Fitting a nanobody to a Sphingobium polyketide cyclase

An aspartate sits in a helix, right beside a tryptophan, on the polyketide cyclase/dehydrase of Sphingobium cloacae. That protein is our target, and the binder is a nanobody. Every structure and binding outcome here is a computed prediction, with nothing measured in the lab.

Target: MAQIEESAELNRNADDAWRAFGAWEAVADWHPMLERVEADGNQPGARRRAYTKDGQEQVERLVSRDEASRSYRYAMVETGLPVENYMAEFRIDAVDADHSKVTWTARFDEIGRKGEGAEAVRGFFEAGVKALASSCPSSGI

Starting nanobody: QVQLQESGGGLVQAGGSLRLSCAASGSKFPIIVVTWYRQAPGKQREWVATMNVKGRKVYASSVEGRFTLSRDNAKNTVYLQMNSLKPEDTAVYYCNLGDKTDAYWGQGTQVTVSS

Predicted starting complex, target first:
Amino acid sequence: MAQIEESAELNRNADDAWRAFGAWEAVADWHPMLERVEADGNQPGARRRAYTKDGQEQVERLVSRDEASRSYRYAMVETGLPVENYMAEFRIDAVDADHSKVTWTARFDEIGRKGEGAEAVRGFFEAGVKALASSCPSSGI
Amino acid sequence: QVQLQESGGGLVQAGGSLRLSCAASGSKFPIIVVTWYRQAPGKQREWVATMNVKGRKVYASSVEGRFTLSRDNAKNTVYLQMNSLKPEDTAVYYCNLGDKTDAYWGQGTQVTVSS
């Protein structure tokens, strides 16, 4: 069982960050490794097909969404990654009235070479949370 | 290299409307993502609204229902229509254009809403 956690503080209150980044279908709007996403809904059971800029595809299913905790959880349906039993959570927590923290976690079993699946997932999550932080500049000076 | 020019700011009575423009010029820069920010005196820069490449629009809770994003790709121009303005909307408004980065900023345009 591998476990990945990546986080970043955001210069945006949690409600606005959730509105901007928390939509199931919106992950390609901000994630630098994604070209596009096609989603068939935004409620539990919905699927999204993510297309990476290097030509790979992932199909994921929304397992749960909780507006009160500003979180959603999802599983893999189709993946070329050497992982199975994948479950992830995307969550935005308030830090104070003007700041928030995004946390992206996953648990999964690796198939084949140890560390290969974990390295890929960590790299994807890290790039994502860094891009979110960069999307929330605190000052232009 | 891309240069941005915001315009359309000014003084308006509360309840009034303004339309801000952000015109892009320079090399062959497609408008992919547009984000508006504002900064009031003594406050940190605040996110206002974002429009993605597919035209999905998302707004800060403080402006939703009052502000509307649009763009004209033929003119390399984006717009922020601001209706039902309140004194708390008083700020310098900045546009940011780019592909998931904040590489391009304008000089800002002042919006002042009097009571």

Numbering runs sequentially along each chain, not by an antibody scheme. The aspartate is the target's Asp29, which faces the nanobody's CDR2 loop. CDR3 meets the target around His31, and the framework lies against Arg19, Ala20 and Pro137. Each step makes swaps in the current lead, the best nanobody so far.

Step 1. Are N52F and D102T likely to make the binder stickier?

Result: Yes, likely stickier, and both carry forward. In CDR2, Asn52 hydrogen-bonds to the target's Asp29. Phe52 gives up that bond but rests against Asp29 and the target's Phe21, so burying more surface may be the gain. CDR3 position 102 stays out of contact. Elsewhere, the binder's Tyr37 gains a hydrogen bond to the target's Arg12 and its Arg56 gains one to the Ala20 backbone, while its Lys54 loses one to the Val37 backbone. Neither swap can take sole credit.

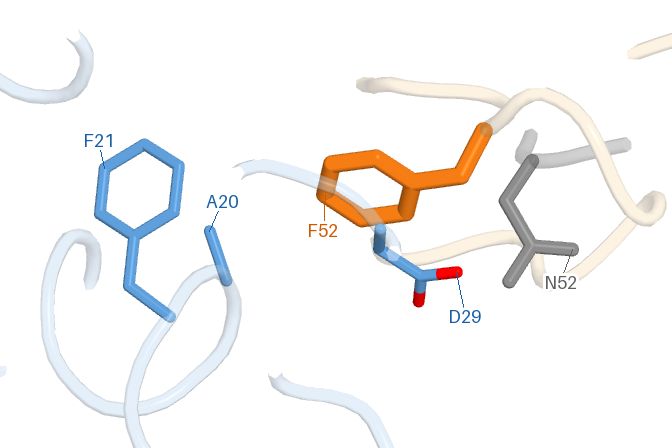
N52F beside the target's Ala20, Phe21 and Asp29, with the old side chain gray, the new one orange and target residues blue. Here and below, any dashes link polar atoms that lie close in one sampled model; only those that persist from model to model count as bonds in the text.

Step 2. Could T101V and A103N boost binding?

Result: No, binding likely stays about level, so the lead stands. Neither CDR3 position engages the target beforehand, and afterward Asn103 only grazes the target's Ser134. The binder's Tyr94 loses touch with the target's Ile141, at no evident cost.

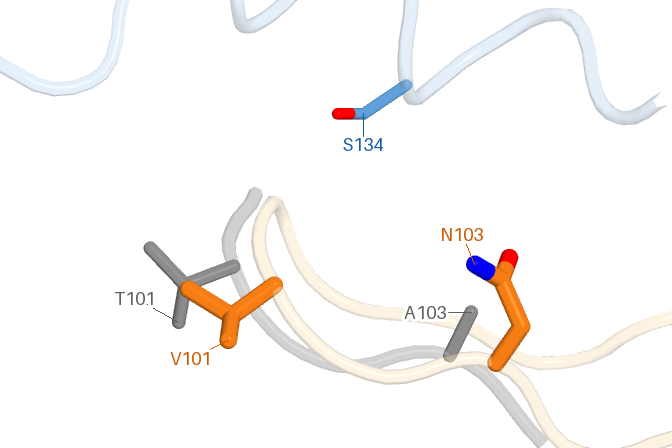
A103N and T101V, with the target's Ser134.

Step 3. Are V34T and K100G expected to increase affinity?

Result: No; a large decrease is expected, and the binder has no reliable predicted position. Its Val34, in CDR1, makes no lasting contact. Lys100, in CDR3, hydrogen-bonds to the backbone of the target's Ala28, His31 and Leu34 and lies along Trp30, His31 and Pro32. A lysine's positive tip suits backbone carbonyls, and glycine has nothing to reach them with. That is the likelier cause, though V34T could also disturb the fold.

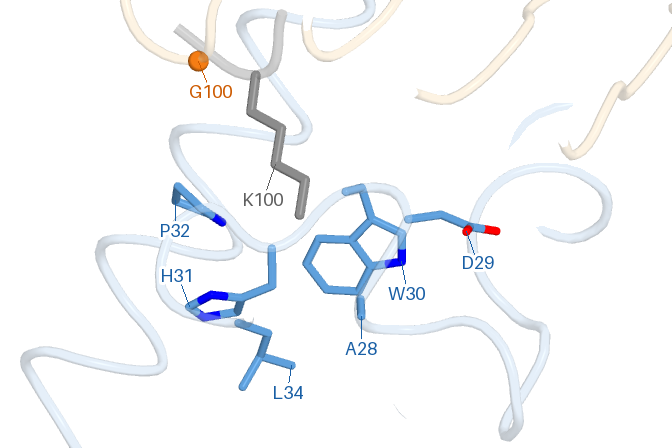
K100G, with the target's Ala28 through Pro32 and Leu34.

Step 4. Are P30S, I32K and T101V likely to make the binder stickier?

Result: Yes, likely stickier, and all three join the lead. Positions 30 and 32 in CDR1 and 101 in CDR3 hold no steady contact before or after, and the binder's Tyr94 slips off the target's Ile141. The contacts don't explain this gain.

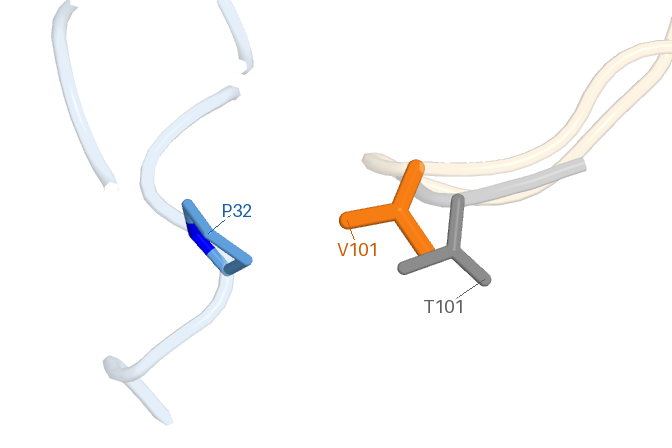
T101V near the target's Pro32.

Step 5. Could F52Y, R56N and V58T boost binding?

Result: No, they likely reduce it sharply, leaving no trustworthy complex. In the lead's CDR2, Phe52 leans on the target's Asp29 and Val58 on Ala20. Arg56 forms a salt bridge with Asp29, bonds to the Ala20 backbone and rests on Ala26. Asparagine is too short and uncharged to replace it, which may explain the drop, though the other swaps also add hydroxyls at contact points.

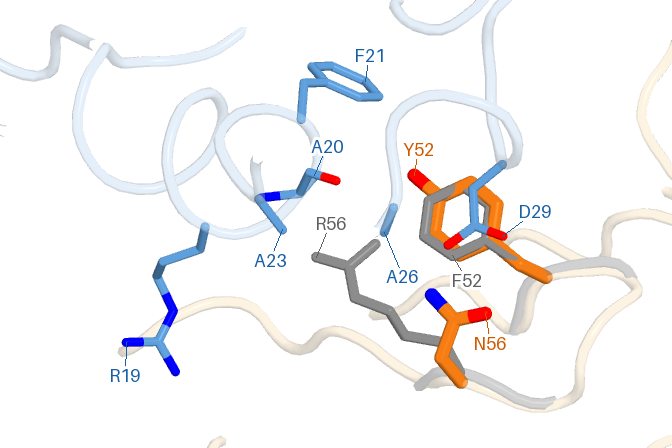
F52Y and R56N, overlaid on the lead's pose, with target residues including Ala20, Ala26 and Asp29.

Step 6. Are S30N, V33L and K100G expected to increase affinity?

Result: No; a steep decrease is expected, with the binder's placement uncertain. The two CDR1 positions make no regular contact in the lead. The binder's Lys100 steadily touches only the target's Pro32 in this lead, yet removing it again accompanies a collapse, now with different partner swaps.

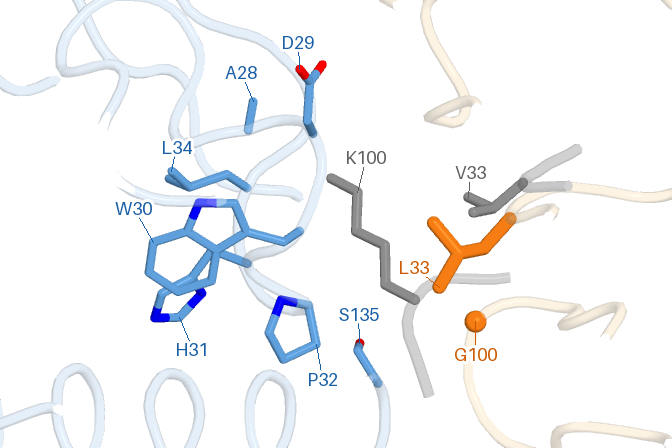
K100G and V33L, with target residues including Trp30, His31, Pro32 and Ser135.

Step 7. Are K54E and K100Y likely to make the binder stickier?

Result: No, likely far less sticky, and no dependable pose emerges. The binder's Lys54 only brushes the target's Glu35 and Arg36, but glutamate there would bring negative charge near Glu35 and Asp29. Tyrosine replaces the slim, charged Lys100 beside the target's Pro32 with a broad ring. Either could be responsible.

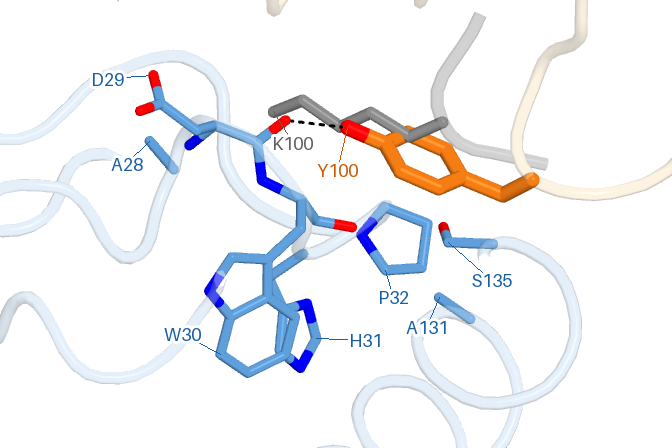
K100Y, with the target's Ala28 through Pro32, Ala131 and Ser135.

Step 8. Could V58Y and V101K boost binding?

Result: No, they likely weaken it greatly, and the predicted fit becomes unreliable. The binder's Val58 sits against the target's small Ala20, where tyrosine may be too bulky. Val101 has no contact to lose, though a new charge next to the binder's Lys100 could also matter.

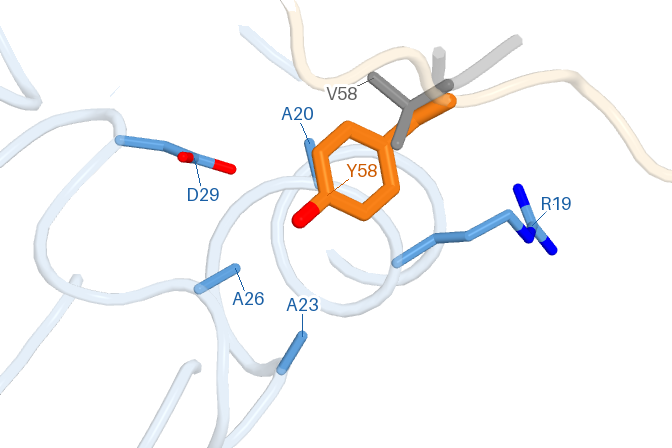
V58Y, with target residues including Arg19, Ala20 and Ala23.

Step 9. Are F52Q and Y59R expected to increase affinity?

Result: No; a large decrease is expected, with no convincing arrangement of the pair. Glutamine replaces the binder's ring against the target's Asp29 with a flexible chain. Tyr59, in CDR2, bonds to the target's Arg19 through its backbone. Arginine could keep that bond, but might repel Arg19.

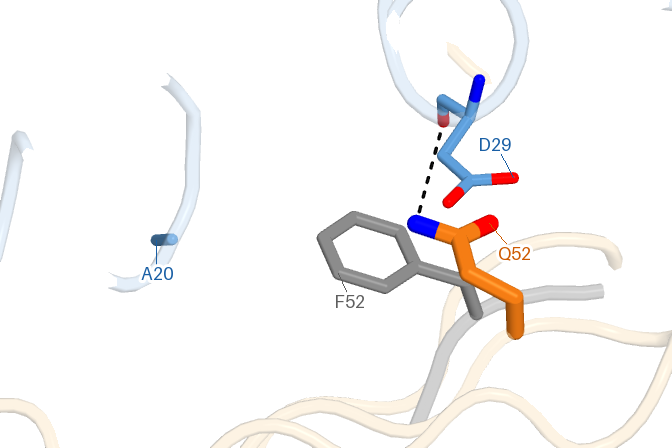
F52Q beside the target's Ala20 and Asp29.

Step 10. Are K54S and K57I likely to make the binder stickier?

Result: Yes, likely stickier, and this becomes the current lead. Where the binder's Lys54 skims the target's Glu35 and Arg36, Ser54 hydrogen-bonds to Asp29. A short hydroxyl is a good partner for a carboxylate, so this is a plausible source of the gain. Position 57, also in CDR2, stays clear of the target, but its share can't be separated. The binder's Tyr37 loses its bond to the target's Arg12.

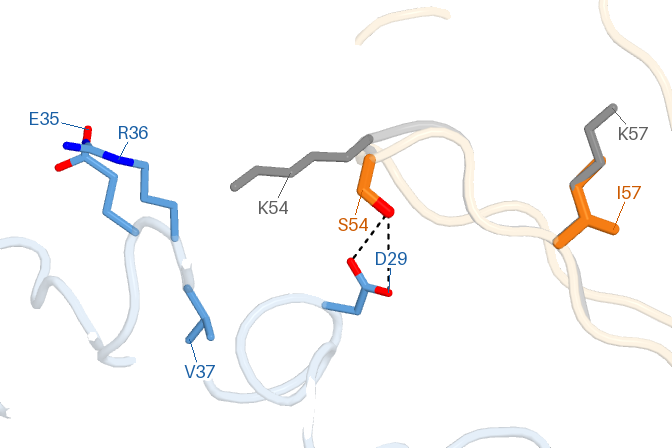
K54S and K57I, with the target's Asp29, Glu35, Arg36 and Val37.

Step 11. Could F52R, R56H and V58L boost binding?

Result: No, they likely cut it severely, and the docking is no longer credible. Histidine is shorter than the binder's Arg56 and mostly neutral, so it probably cannot keep the salt bridge to the target's Asp29. An arginine replacing Phe52 against that aspartate does not rescue the design, and leucine adds bulk against the target's Ala20.

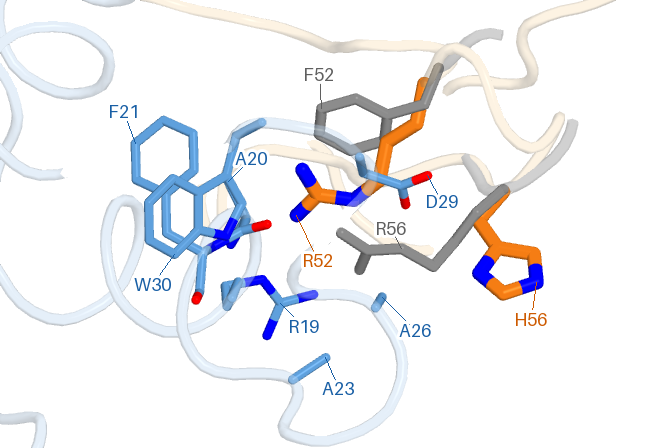
F52R and R56H, overlaid on the lead's pose, with target residues including Ala20, Phe21 and Asp29.

Step 12. Are V58Q, Y59D and K100V expected to increase affinity?

Result: No; a major decrease is expected, without a settled binding position. In this lead, the binder's Lys100 again bonds to the backbone of the target's Ala28, His31 and Leu34, which valine's side chain cannot do. The other swaps put a polar group by the target's Ala20 and remove the ring from the residue bonded to Arg19, so blame may be shared.

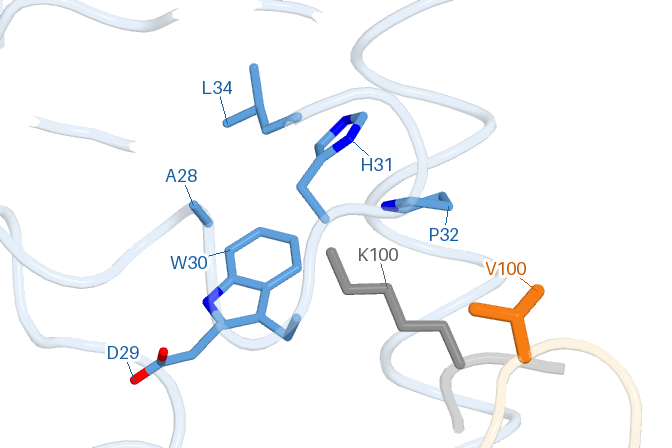
K100V, overlaid on the lead's pose, with the target's Ala28 through Pro32 and Leu34.

Step 13. Are F52Y, R56D and K100V likely to make the binder stickier?

Result: No, likely much less sticky, with no pose to rely on. Aspartate at binder position 56 would turn attraction to the target's Asp29 into repulsion. Tyr52 adds a hydroxyl to the ring beside it, and Val100 forfeits lysine's hydrogen bonds.

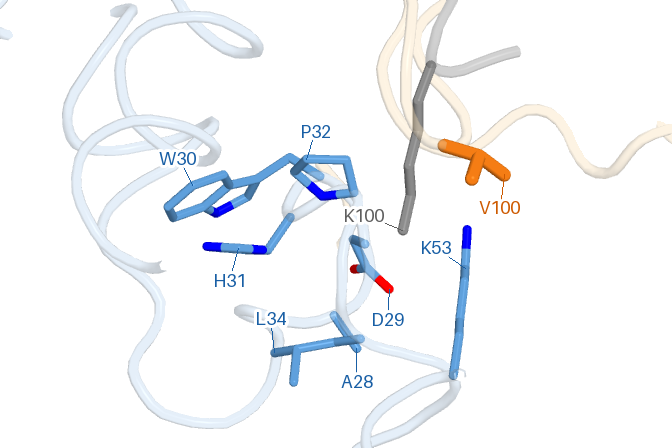
K100V, with target residues including Ala28, His31, Leu34 and Lys53.

Step 14. Could S54Y, R56S and K100E boost binding?

Result: No, they likely reduce it drastically, leaving the complex in doubt. The binder's Ser54 and Arg56, both bonded to the target's Asp29, go together. Glutamate at 100 might seem attractive, since the binder's Lys100 lies near the target's like-charged Lys53, but it cannot donate hydrogen bonds to backbone carbonyls.

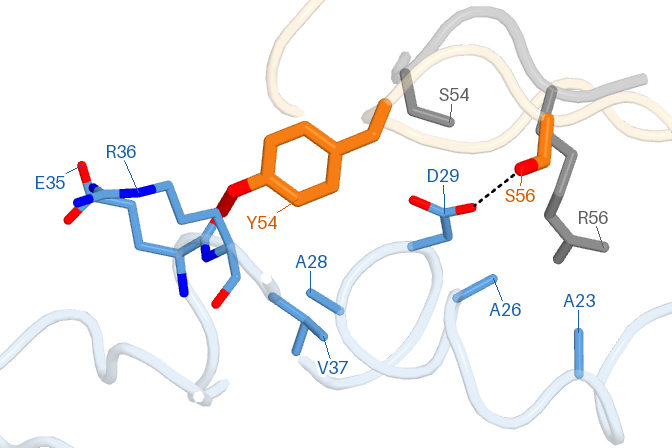
R56S and S54Y, with target residues including Ala26, Asp29 and Glu35.

Step 15. Are K28T and A103N expected to increase affinity?

Result: No; essentially no change is expected, and the lead stays. Binder positions 28 in CDR1 and 103 in CDR3 form no lasting contact with either side chain, which fits the flat outcome.

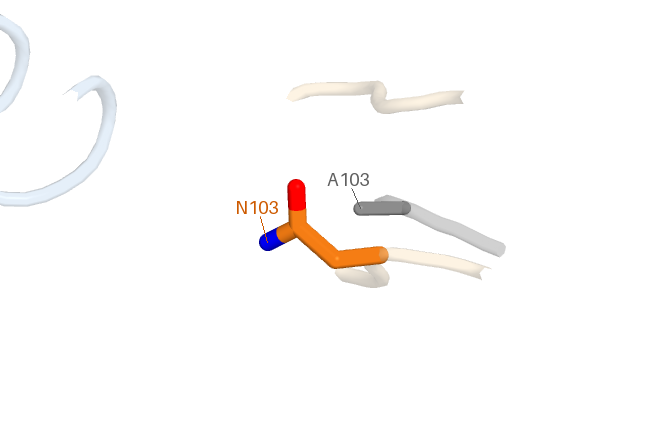
A103N, with no target residue close enough to draw.

Step 16. Are S54D and Y59W likely to make the binder stickier?

Result: No, likely far less sticky, and the binder cannot be placed with confidence. Asp54 would set one carboxylate against another where the binder's serine bonds to the target's Asp29. Tryptophan could keep Tyr59's backbone bond to the target's Arg19, though its larger ring may contribute to the loss.

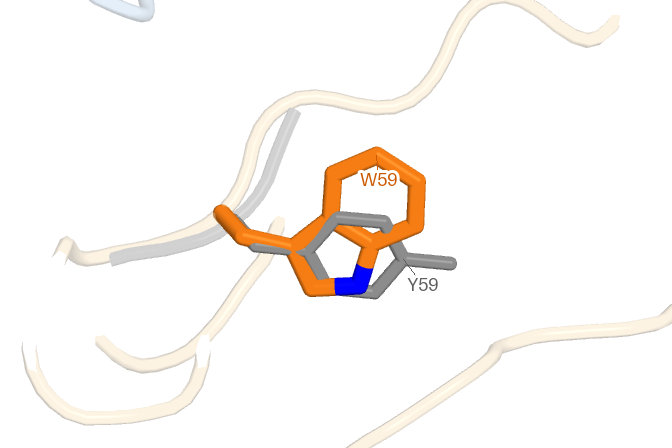
Y59W, overlaid on the lead's pose, with no target residue close enough to draw.

Step 17. Could F52V and Y59N boost binding?

Result: No, they likely reduce it greatly, even though a modelled pose survives. The binder's Val52 still touches the target's Asp29, and Asn59 keeps the backbone bond to Arg19. But its Arg56 loses the target's Ala20 and Ala26, and its Lys100 comes away from Pro32. One or both rings may help seat the surrounding side chains.

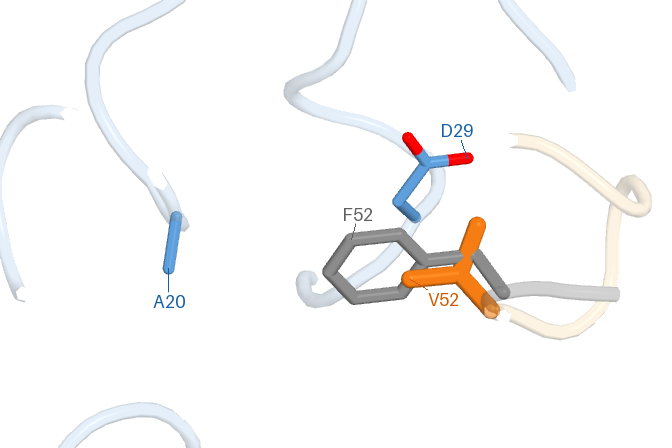
F52V beside the target's Ala20 and Asp29.

The best design overall is the lead from step 10, carrying P30S, I32K, N52F, K54S, K57I, T101V and D102T. It is predicted to bind far better than the start, with a confidently modelled interface.

Final nanobody: QVQLQESGGGLVQAGGSLRLSCAASGSKFSIKVVTWYRQAPGKQREWVATMFVSGRIVYASSVEGRFTLSRDNAKNTVYLQMNSLKPEDTAVYYCNLGDKVTAYWGQGTQVTVSS

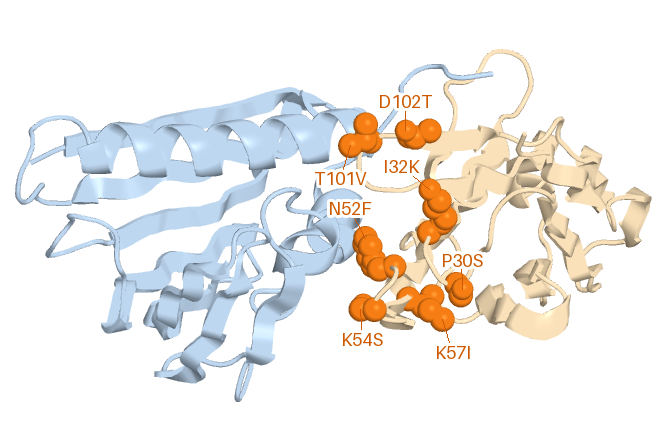
The final complex, target pale blue and binder pale orange, with side chains that differ from the start as orange spheres.

So what does this target want? The predictions favor surrounding its Asp29 with a phenylalanine at binder position 52, a small hydrogen-bond donor such as serine at 54, and arginine at 56. They favor lysine at 100 to reach the target's backbone around His31, despite the nearby Lys53. A compact valine at 58 suits the target's Ala20, and tyrosine is the safest choice at 59. Swaps always come in groups here, so each preference is an inference.

The framework carries the rest of the modelled interface, though no step tests it. The binder's Trp47 covers the target's Arg12, Asp16 and Ala20, its Glu64 pairs with Arg19, and its Ser61 bonds to Asp16. Its Tyr37, Arg45 and Trp105 hold the target's tail around Pro137, and its Gln44 bonds to His99.

The predictions argue against acidic residues at binder positions 54 and 56, extra bulk or polarity at 58, and giving up Arg56 or Lys100. Positions away from the target, such as 28 and 103, appear to leave more freedom.